# Antibody mutations against ribosome-binding factor A

The target is ribosome-binding factor A from Caldicellulosiruptor bescii: MQFERSDRVSEEIKKELSDIIQHDLKDPRLCAELISIVKVNMSKDLRHAKVYVSIFDKDKEKVETTMKALENAKPYIRREISRRISLRFTPEITFELDDSIEYGARISQILNQLNIPKEDENIEESEGEEEN

The starting antibody Fv, with each chain numbered sequentially: VH: QVQLTESGPGLVAPSQSLSITCTVSGFSLTDHLVHWVRQPPGKGLEWLVVIYSFGKEEYNSALKSRLSISKDNSKSQVFLKMNSLQTDDTAMYYCARGIAMAYWGQGTTLTVSS VL: DIELTQSPATLSVTPGDSVSLSCRASQSVNNLLHWYQQKSHESPRLLIKYATELESGIPSRFSGSGSGTDFTLSINSVETEDFGMYFCQQGGGDSFTFGGGTKLEIK

A model of the two together, with the target as the first chain:
């Protein structure tokens, strides 16, 4: 199936954002244990990029500090994207926290610390539900 | 209220060093970037340097060997230093906030003269 | 470094005229091009950010257009308070270059 142009630009931005966060920012306030770009959704007109970020840390204050550091770096990030990706307009960037991966990783971490088989990770599925 | 205020020596001799300070209020230097920009009398604007909220610095390449920028976040101050001053460094010196420079100080005049 | 060339150097007009000021970049800057006004003995004032976005508090007679290398600041029906210098400034390259400016003066 052929990708739309917005899908191709989304993947390029995801790649470049991951590199910028990992190698360029060097901000000590990016202090969470794991930071990753899950997904980038470009608007059809290519003027807006919604960036879903997964931030894993058991300390909620570190997650909040990391999000704020990303928000404060937006002017630099937008300028770096302009240097790396040729577009008519460099998109405005919005960061949104995606905690679905954090939740799953947290549950796996707790199970590993307790040496319990992963059967308990299925408590949210229908296997353990009683429904006729 | 966002404010930026430049202060400096006013008059310096050739070959000396400039040290000027931008004191900011109404925002934190950990949240916003600050530029230095100068304007010689009767001439246009020349960008000198920026310091980002996270500490990264970028310099006008023609002046980089003579310039340095630093900041003290707790004192809300940004510092510009320029070495080996000559008479053509005479200008109004501004600090400004943001990639699109929406907030400017009123400037401080530097005269380089014997 | 990216050079910005502003034209014309001087533009003489009568209040009520509509004018366009040009800024050309030596390389593409996408839309990372901003416009400033400077009146005598004042600090520069941001008018337009990111090529087309009107800054808060700026009259709607100001507008910006363009992307890449060619940019225009338009003033619809110039008022006497609009006379002064106009500068473009790019943030898409390795530096933050200003253009040489256009002087808007009364005819």
């Amino acid at each position: 199936m052929q990708f739309e142009r917005s899908d191709r630009v989304s993947e390029e931005i995801k790649k470049e954002l991951s590199d910028i966060i990992q190698h360029d920012l060097k901000d000590p306030r990016l202090c969470a244990e794991l930071i990753s770009i899950v997904k980038v959704n470009m608007s059809k007109d290519l003027r807006h990029a919604k960036v879903y970020v997964s931030i894993f840390d058991k300390d909620k204050e570190k997650v909040e500090t990391t999000m704020k550091a990303l928000e404060n770096a937006k002017p630099y990030i937008r300028r770096e994207i302009s240097r790396r990706i040729s577009l008519r307009f460099t998109p405005e960037i919005t960061f949104e926290l995606d905690d679905s991966i954090e939740y799953g990783a947290r549950i796996s971490q707790i199970l590993n610390q307790l040496n319990i088989p992963k059967e308990d990770e299925n408590i949210e599925e229908s296997e353990g539900e009683e429904e006729n | 209220q966002v404010q930026l205020t430049e202060s400096g020596p006013g008059l310096v001799a050739p070959s000396q060093s400039l040290s000027i300070t931008c004191t900011v209020s109404g925002f934190s230097l950990t949240d916003h970037l600050v530029h230095w920009v100068r304007q010689p009398p009767g001439k246009g604007l020349e960008w000198l340097v920026v310091i980002y909220s996270f500490g990264k610095e970028e310099y006008n390449s023609a002046l980089k060997s003579r310039l340095s920028i630093s900041k003290d976040n707790s004192k809300s101050q940004v510092f510009l230093k320029m070495n080996s001053l000559q008479t053509d460094d005479t200008a109004m010196y501004y600090c400004a906030r943001g990639i699109a420079m929406a907030y400017w100080g009123q400037g401080t005049t530097l005269t380089v003269s014997s | 470094d990216i050079e910005l060339t502003q034209s014309p150097a001087t533009l003489s007009v009568t209040p009520g005229d509509s004018v366009s000021l040009s800024c050309r970049a030596s390389q593409s800057v996408n839309n990372l091009l901003h416009w400033y006004q400077q009146k005598s003995h004042e600090s520069p004032r941001l008018l337009i950010k990111y090529a087309t976005e009107l800054e808060s508090g700026i009259p709607s007679r100001f507008s910006g257009s363009g992307s890449g290398t060619d940019f225009t600041l338009s003033i619809n029906s110039v008022e006497t308070e609009d006379f002064g210098m106009y500068f473009c400034q790019q943030g898409g390259g390795d530096s933050f270059t200003f253009g040489g400016g256009t002087k808007l003066e009364i005819k």

All structures and effects described here are computed predictions, and none comes from a binding measurement.

## Round 1

Problem: What do heavy-chain Y52->F and light-chain N31->M do to the starting baseline?

Solution: Predicted binding is weaker. Heavy-chain F52 still lies against target Y76, but light-chain M31 trades contact with target F89 and a hydrogen bond to the T90 backbone for contact with R88. Heavy-chain E58 also loses its salt bridge to target R83. Losing the asparagine's hydrogen-bonding amide may contribute, though neither mutation is tested alone.

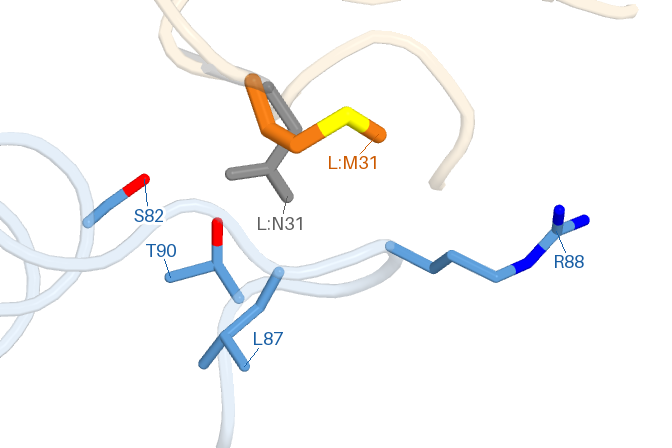
Light-chain N31->M near target S82, L87, R88 and T90, with the old side chain gray, the new one orange and target residues blue. Throughout, dashed lines are the polar contacts of just the one model drawn; the discussion ignores those that don't recur across predictions.

## Round 2

Problem: How do light-chain N31->S and E53->R fare?

Solution: The pair underperforms badly in silico, and no reliable complex emerges. Serine may be too short to reach target F89 and T90 as N31 does. Arginine removes a like-charge pairing with target E92 but adds positive charge toward an arginine-rich surface.

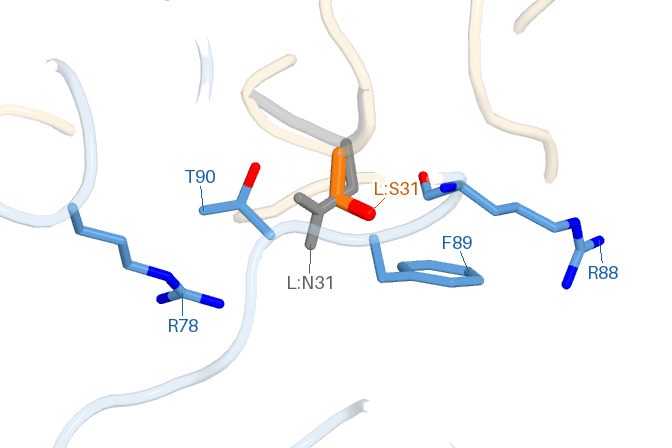
Light-chain N31->S, overlaid on the baseline pose near target R78, R88, F89 and T90.

## Round 3

Problem: What follows from heavy-chain F54->H with light-chain Y50->K?

Solution: Predicted affinity is much lower, and the binding mode is uncertain. In the baseline, heavy-chain F54 rests against target L25, D27 and Y76, and light-chain Y50 against target R78. Histidine offers less hydrophobic surface, while lysine could repel R78.

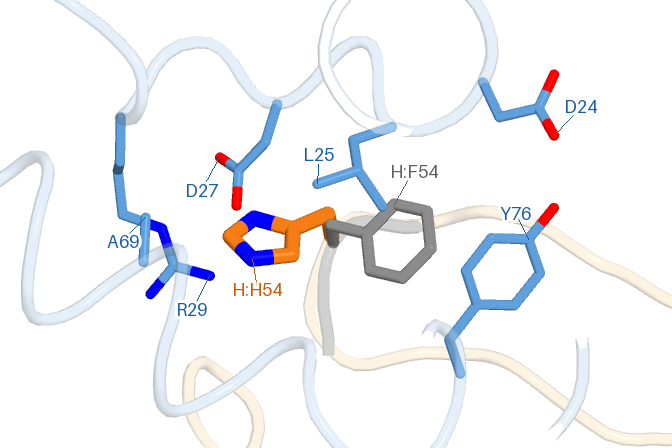
Heavy-chain F54->H, overlaid on the baseline pose near target L25, D27 and Y76.

## Round 4

Problem: What happens with heavy-chain E58->D and light-chain G91->W, D94->Y and F96->K?

Solution: The calculation strongly disfavors the set and cannot place the antibody with confidence. All four original residues engage target R79 or R83. Shortening one acid, removing another and adding bulk and positive charge plausibly suit these arginines poorly.

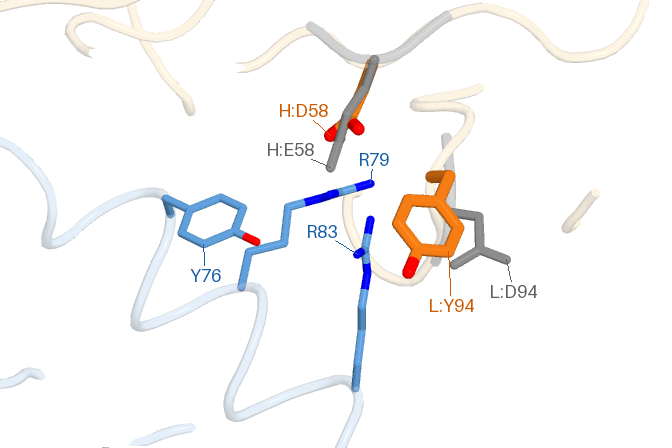
Heavy-chain E58->D and light-chain D94->Y, overlaid on the baseline pose near target Y76, R79 and R83.

## Round 5

Problem: What is the effect of light-chain L32->D and G92->L?

Solution: Predicted binding is stronger, and both mutations enter the baseline. In CDR-L3, L92 settles against target S82 and R83, which glycine only grazed. In CDR-L1, D32 gives up leucine's contacts with target R79 and S82 and just brushes T90. Heavy-chain L33 gains contact with target P75, and heavy-chain S53 bonds to the target N72 backbone. These additions may outweigh the losses, which include hydrogen bonds from light-chain N30 and S95.

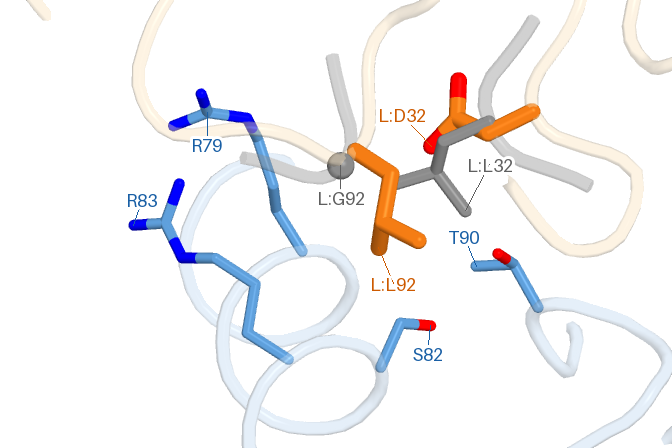
Light-chain L32->D and G92->L near target R79, S82, R83 and T90.

## Round 6

Problem: How do heavy-chain T30->K and light-chain N30->R compare with the baseline?

Solution: The predicted effect is negative. Heavy-chain K30 keeps a backbone hydrogen bond to target R29 but loses the one to N72. Light-chain R30 leaves target F89 and bonds to the S82 and L87 backbones. With gains as well as losses, the contacts give no clear explanation; extra positive charge near target R29 and R88 may be the cost.

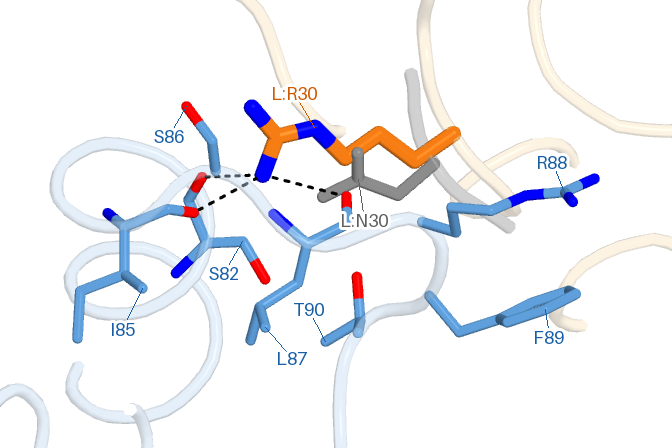
Light-chain N30->R near target S82, S86, L87, R88 and F89.

## Round 7

Problem: What comes of heavy-chain L33->I and light-chain D94->G?

Solution: Predicted affinity is far lower. Heavy-chain I33 loses leucine's contact with target P75, perhaps because it branches closer to the backbone. Light-chain G94 gains a backbone hydrogen bond to target R79 but removes a negative charge near R79 and R83. Aspartate touches them only lightly in this baseline, so contacts hardly explain the size of the drop.

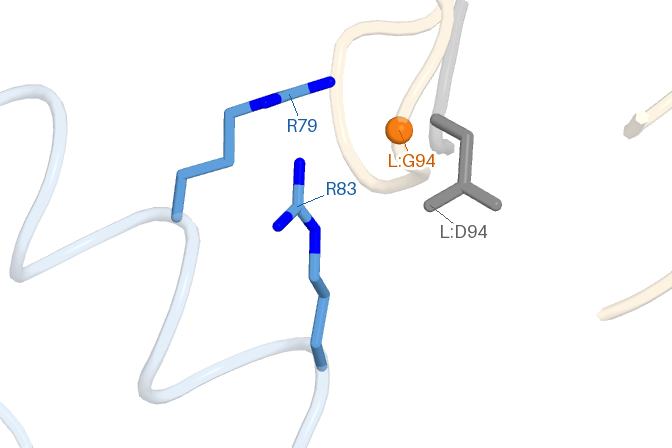
Light-chain D94->G near target R79 and R83.

## Round 8

Problem: What about heavy-chain T30->N and F54->R with light-chain G91->A and F96->Y?

Solution: This variant underperforms by a wide margin in silico, with no dependable structure. Heavy-chain R54 puts a charge where phenylalanine meets target L25, D27, A73 and Y76, a largely nonpolar patch. That is one possible cause, but both light-chain mutations also alter residues touching target R79.

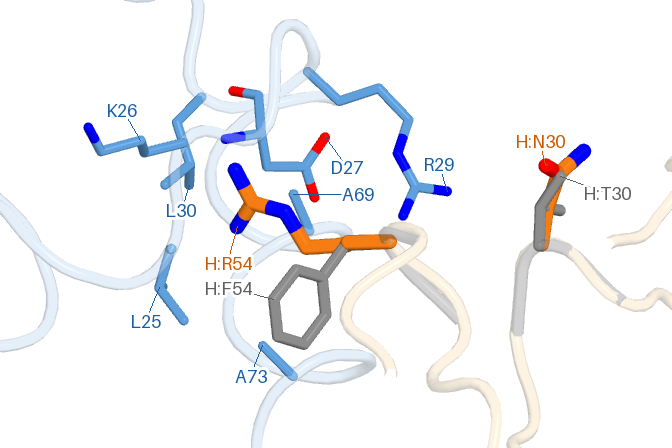
Heavy-chain F54->R and T30->N, overlaid on the baseline pose near target L25, D27, R29 and A73.

## Round 9

Problem: How do heavy-chain T30->N, Y52->F and E58->I perform with light-chain G91->E?

Solution: They outperform the baseline in silico, and all four are kept. Heavy-chain N30 and light-chain E91 preserve their backbone hydrogen bonds. Heavy-chain F52 stays against target Y76 but loses a hydrogen bond to R79. Heavy-chain I58 gives up salt bridges to target R79 and R83, yet removes a like charge beside E80. Light-chain N30 and D32 now bond to target S82, and light-chain L92 to R83. These bonds and the relocated negative charge may explain the gain.

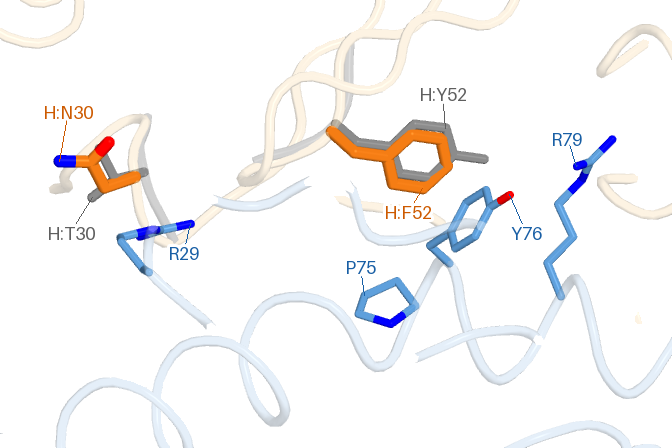
Heavy-chain T30->N and Y52->F near target R29, P75, Y76 and R79.

## Round 10

Problem: What results from heavy-chain N30->L, S53->T and F54->R plus light-chain N31->P?

Solution: Predicted binding is much weaker, and the docking is unreliable. Heavy-chain position 54 again loses its aromatic ring, and T53 could crowd serine's bond to target N72. Light-chain P31 restricts the loop and lacks the amide side chain that suits target T90. Any of these could matter.

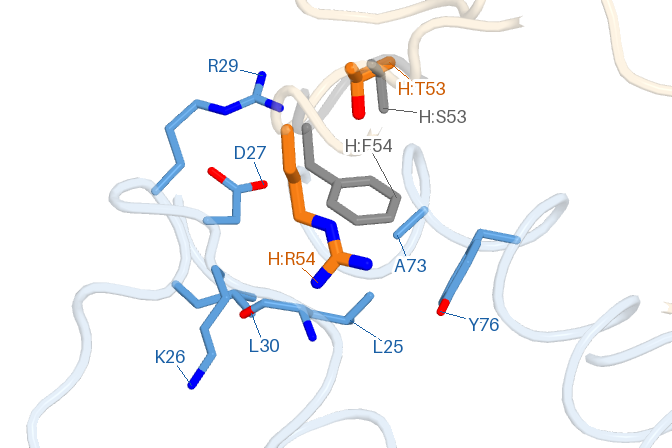
Heavy-chain F54->R and S53->T, overlaid on the baseline pose near target L25, D27, A73 and Y76.

## Round 11

Problem: What do light-chain E91->Y and F96->Q change?

Solution: The calculation disfavors them. Y91 keeps the backbone bond to target R79 and adds a hydrogen bond to R78, while light-chain D32 gains a salt bridge there. However, Q96 loses phenylalanine's contact with target R79, and light-chain L92 no longer nestles against target R83. Less nonpolar contact and one fewer acid may outweigh the new bonds.

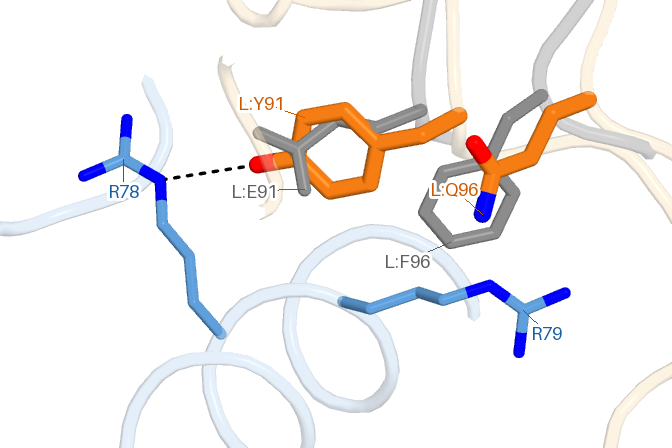
Light-chain E91->Y and F96->Q near target R78 and R79.

## Round 12

Problem: How do heavy-chain D31->W and S53->T fare alongside light-chain N30->Y and E91->Y?

Solution: The predicted effect is strongly negative, leaving no trustworthy pose. Tryptophan cannot reproduce heavy-chain D31's salt bridge to target K68 and may disturb its bond to N72. Tyrosine may likewise be too large where light-chain N30 bonds to target S82.

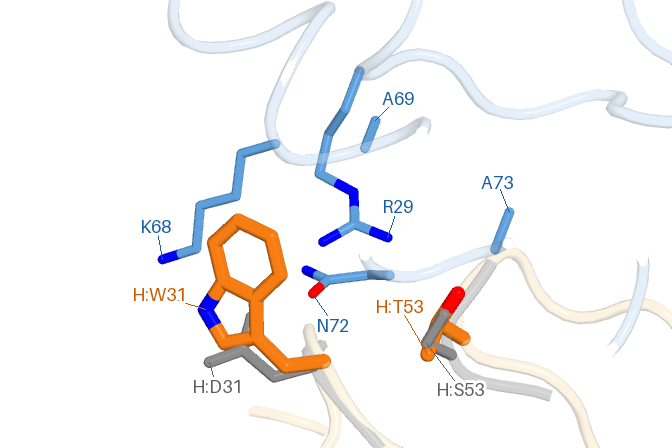
Heavy-chain D31->W and S53->T, overlaid on the baseline pose near target K68, A69, N72 and A73.

## Round 13

Problem: What happens when heavy-chain L33->A joins light-chain N31->D, T52->S and L92->V?

Solution: Predicted affinity is far lower, and the antibody's placement is unresolved. Shrinking the two leucines could weaken contact with target P75, S82 and R83. Light-chain D31 also lacks the side-chain donor that asparagine can offer the target T90 backbone.

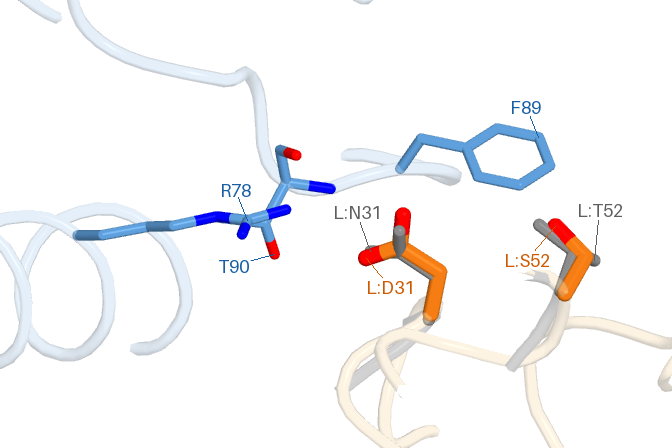
Light-chain N31->D and T52->S, overlaid on the baseline pose near target R78, F89 and T90.

## Round 14

Problem: What is the effect of heavy-chain I99->A with light-chain F96->M?

Solution: Predicted affinity is higher, and the pair joins the baseline. Heavy-chain A99, in CDR-H3, only skims target P75, while light-chain M96 maintains contact with target R79. Target R78 gains a hydrogen bond from light-chain N31 and a salt bridge from light-chain D32. The smaller or more flexible side chains may let these loops settle closer.

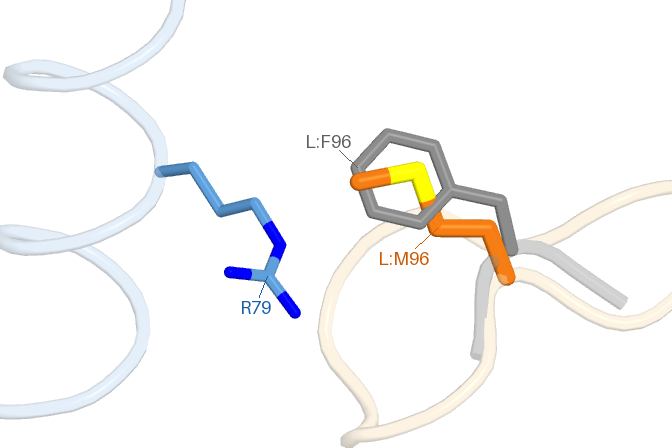
Light-chain F96->M beside target R79.

## Round 15

Problem: What follows from heavy-chain N30->T, L33->I and F52->Y with light-chain E91->G?

Solution: The calculation heavily disfavors them and finds no convincing arrangement. Three mutations restore starting residues, removing an acid near target R79 but leaving heavy-chain I58 in place. The fourth repeats the isoleucine that lost target P75 in round 7. Their separate effects are unknown.

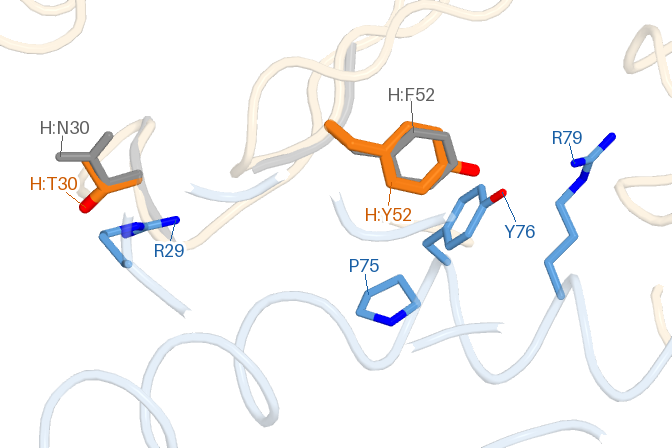
Heavy-chain F52->Y and N30->T, overlaid on the baseline pose near target R29, P75, Y76 and R79.

## The final design

The best design comes from round 14, with a confidently modelled interface and far stronger predicted binding than the start. It carries heavy-chain T30->N, Y52->F, E58->I and I99->A, and light-chain L32->D, G91->E, G92->L and F96->M.

Final sequence: VH: QVQLTESGPGLVAPSQSLSITCTVSGFSLNDHLVHWVRQPPGKGLEWLVVIFSFGKEIYNSALKSRLSISKDNSKSQVFLKMNSLQTDDTAMYYCARGAAMAYWGQGTTLTVSS VL: DIELTQSPATLSVTPGDSVSLSCRASQSVNNDLHWYQQKSHESPRLLIKYATELESGIPSRFSGSGSGTDFTLSINSVETEDFGMYFCQQELGDSMTFGGGTKLEIK

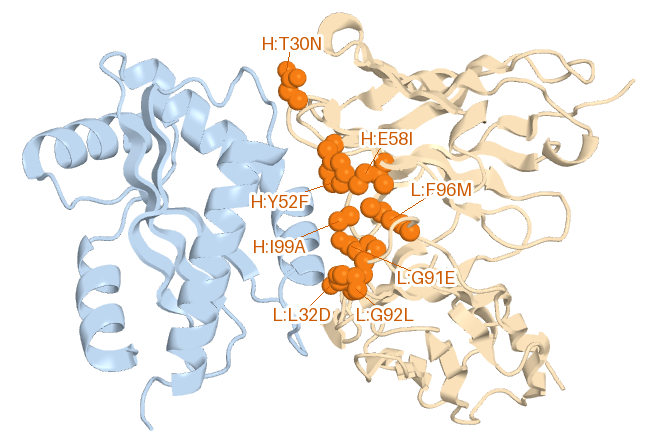
The final complex, with the target pale blue, the antibody pale orange and side chains that differ from the start shown as orange spheres.

## What does this target want?

Mutations always come in groups here, so each position's preference is an inference.

On the heavy chain, the predictions favor aromatic residues at 52 and 54 against target Y76 and the L25 patch, leucine at 33 against target P75, and compact polar D31 and S53 bonding to target N72.

On the light chain, they favor polar N30, N31 and D32 to engage target S82, T90 and R78, with Y50 also against R78. Around target R79 and R83, they favor acids at 91 and 94, leucine at 92 and a nonpolar side chain such as methionine at 96.

The predictions argue against adding positive charge toward this arginine-rich face, putting bulky rings in place of compact hydrogen-bonding residues, and shortening or reshaping the two contact leucines.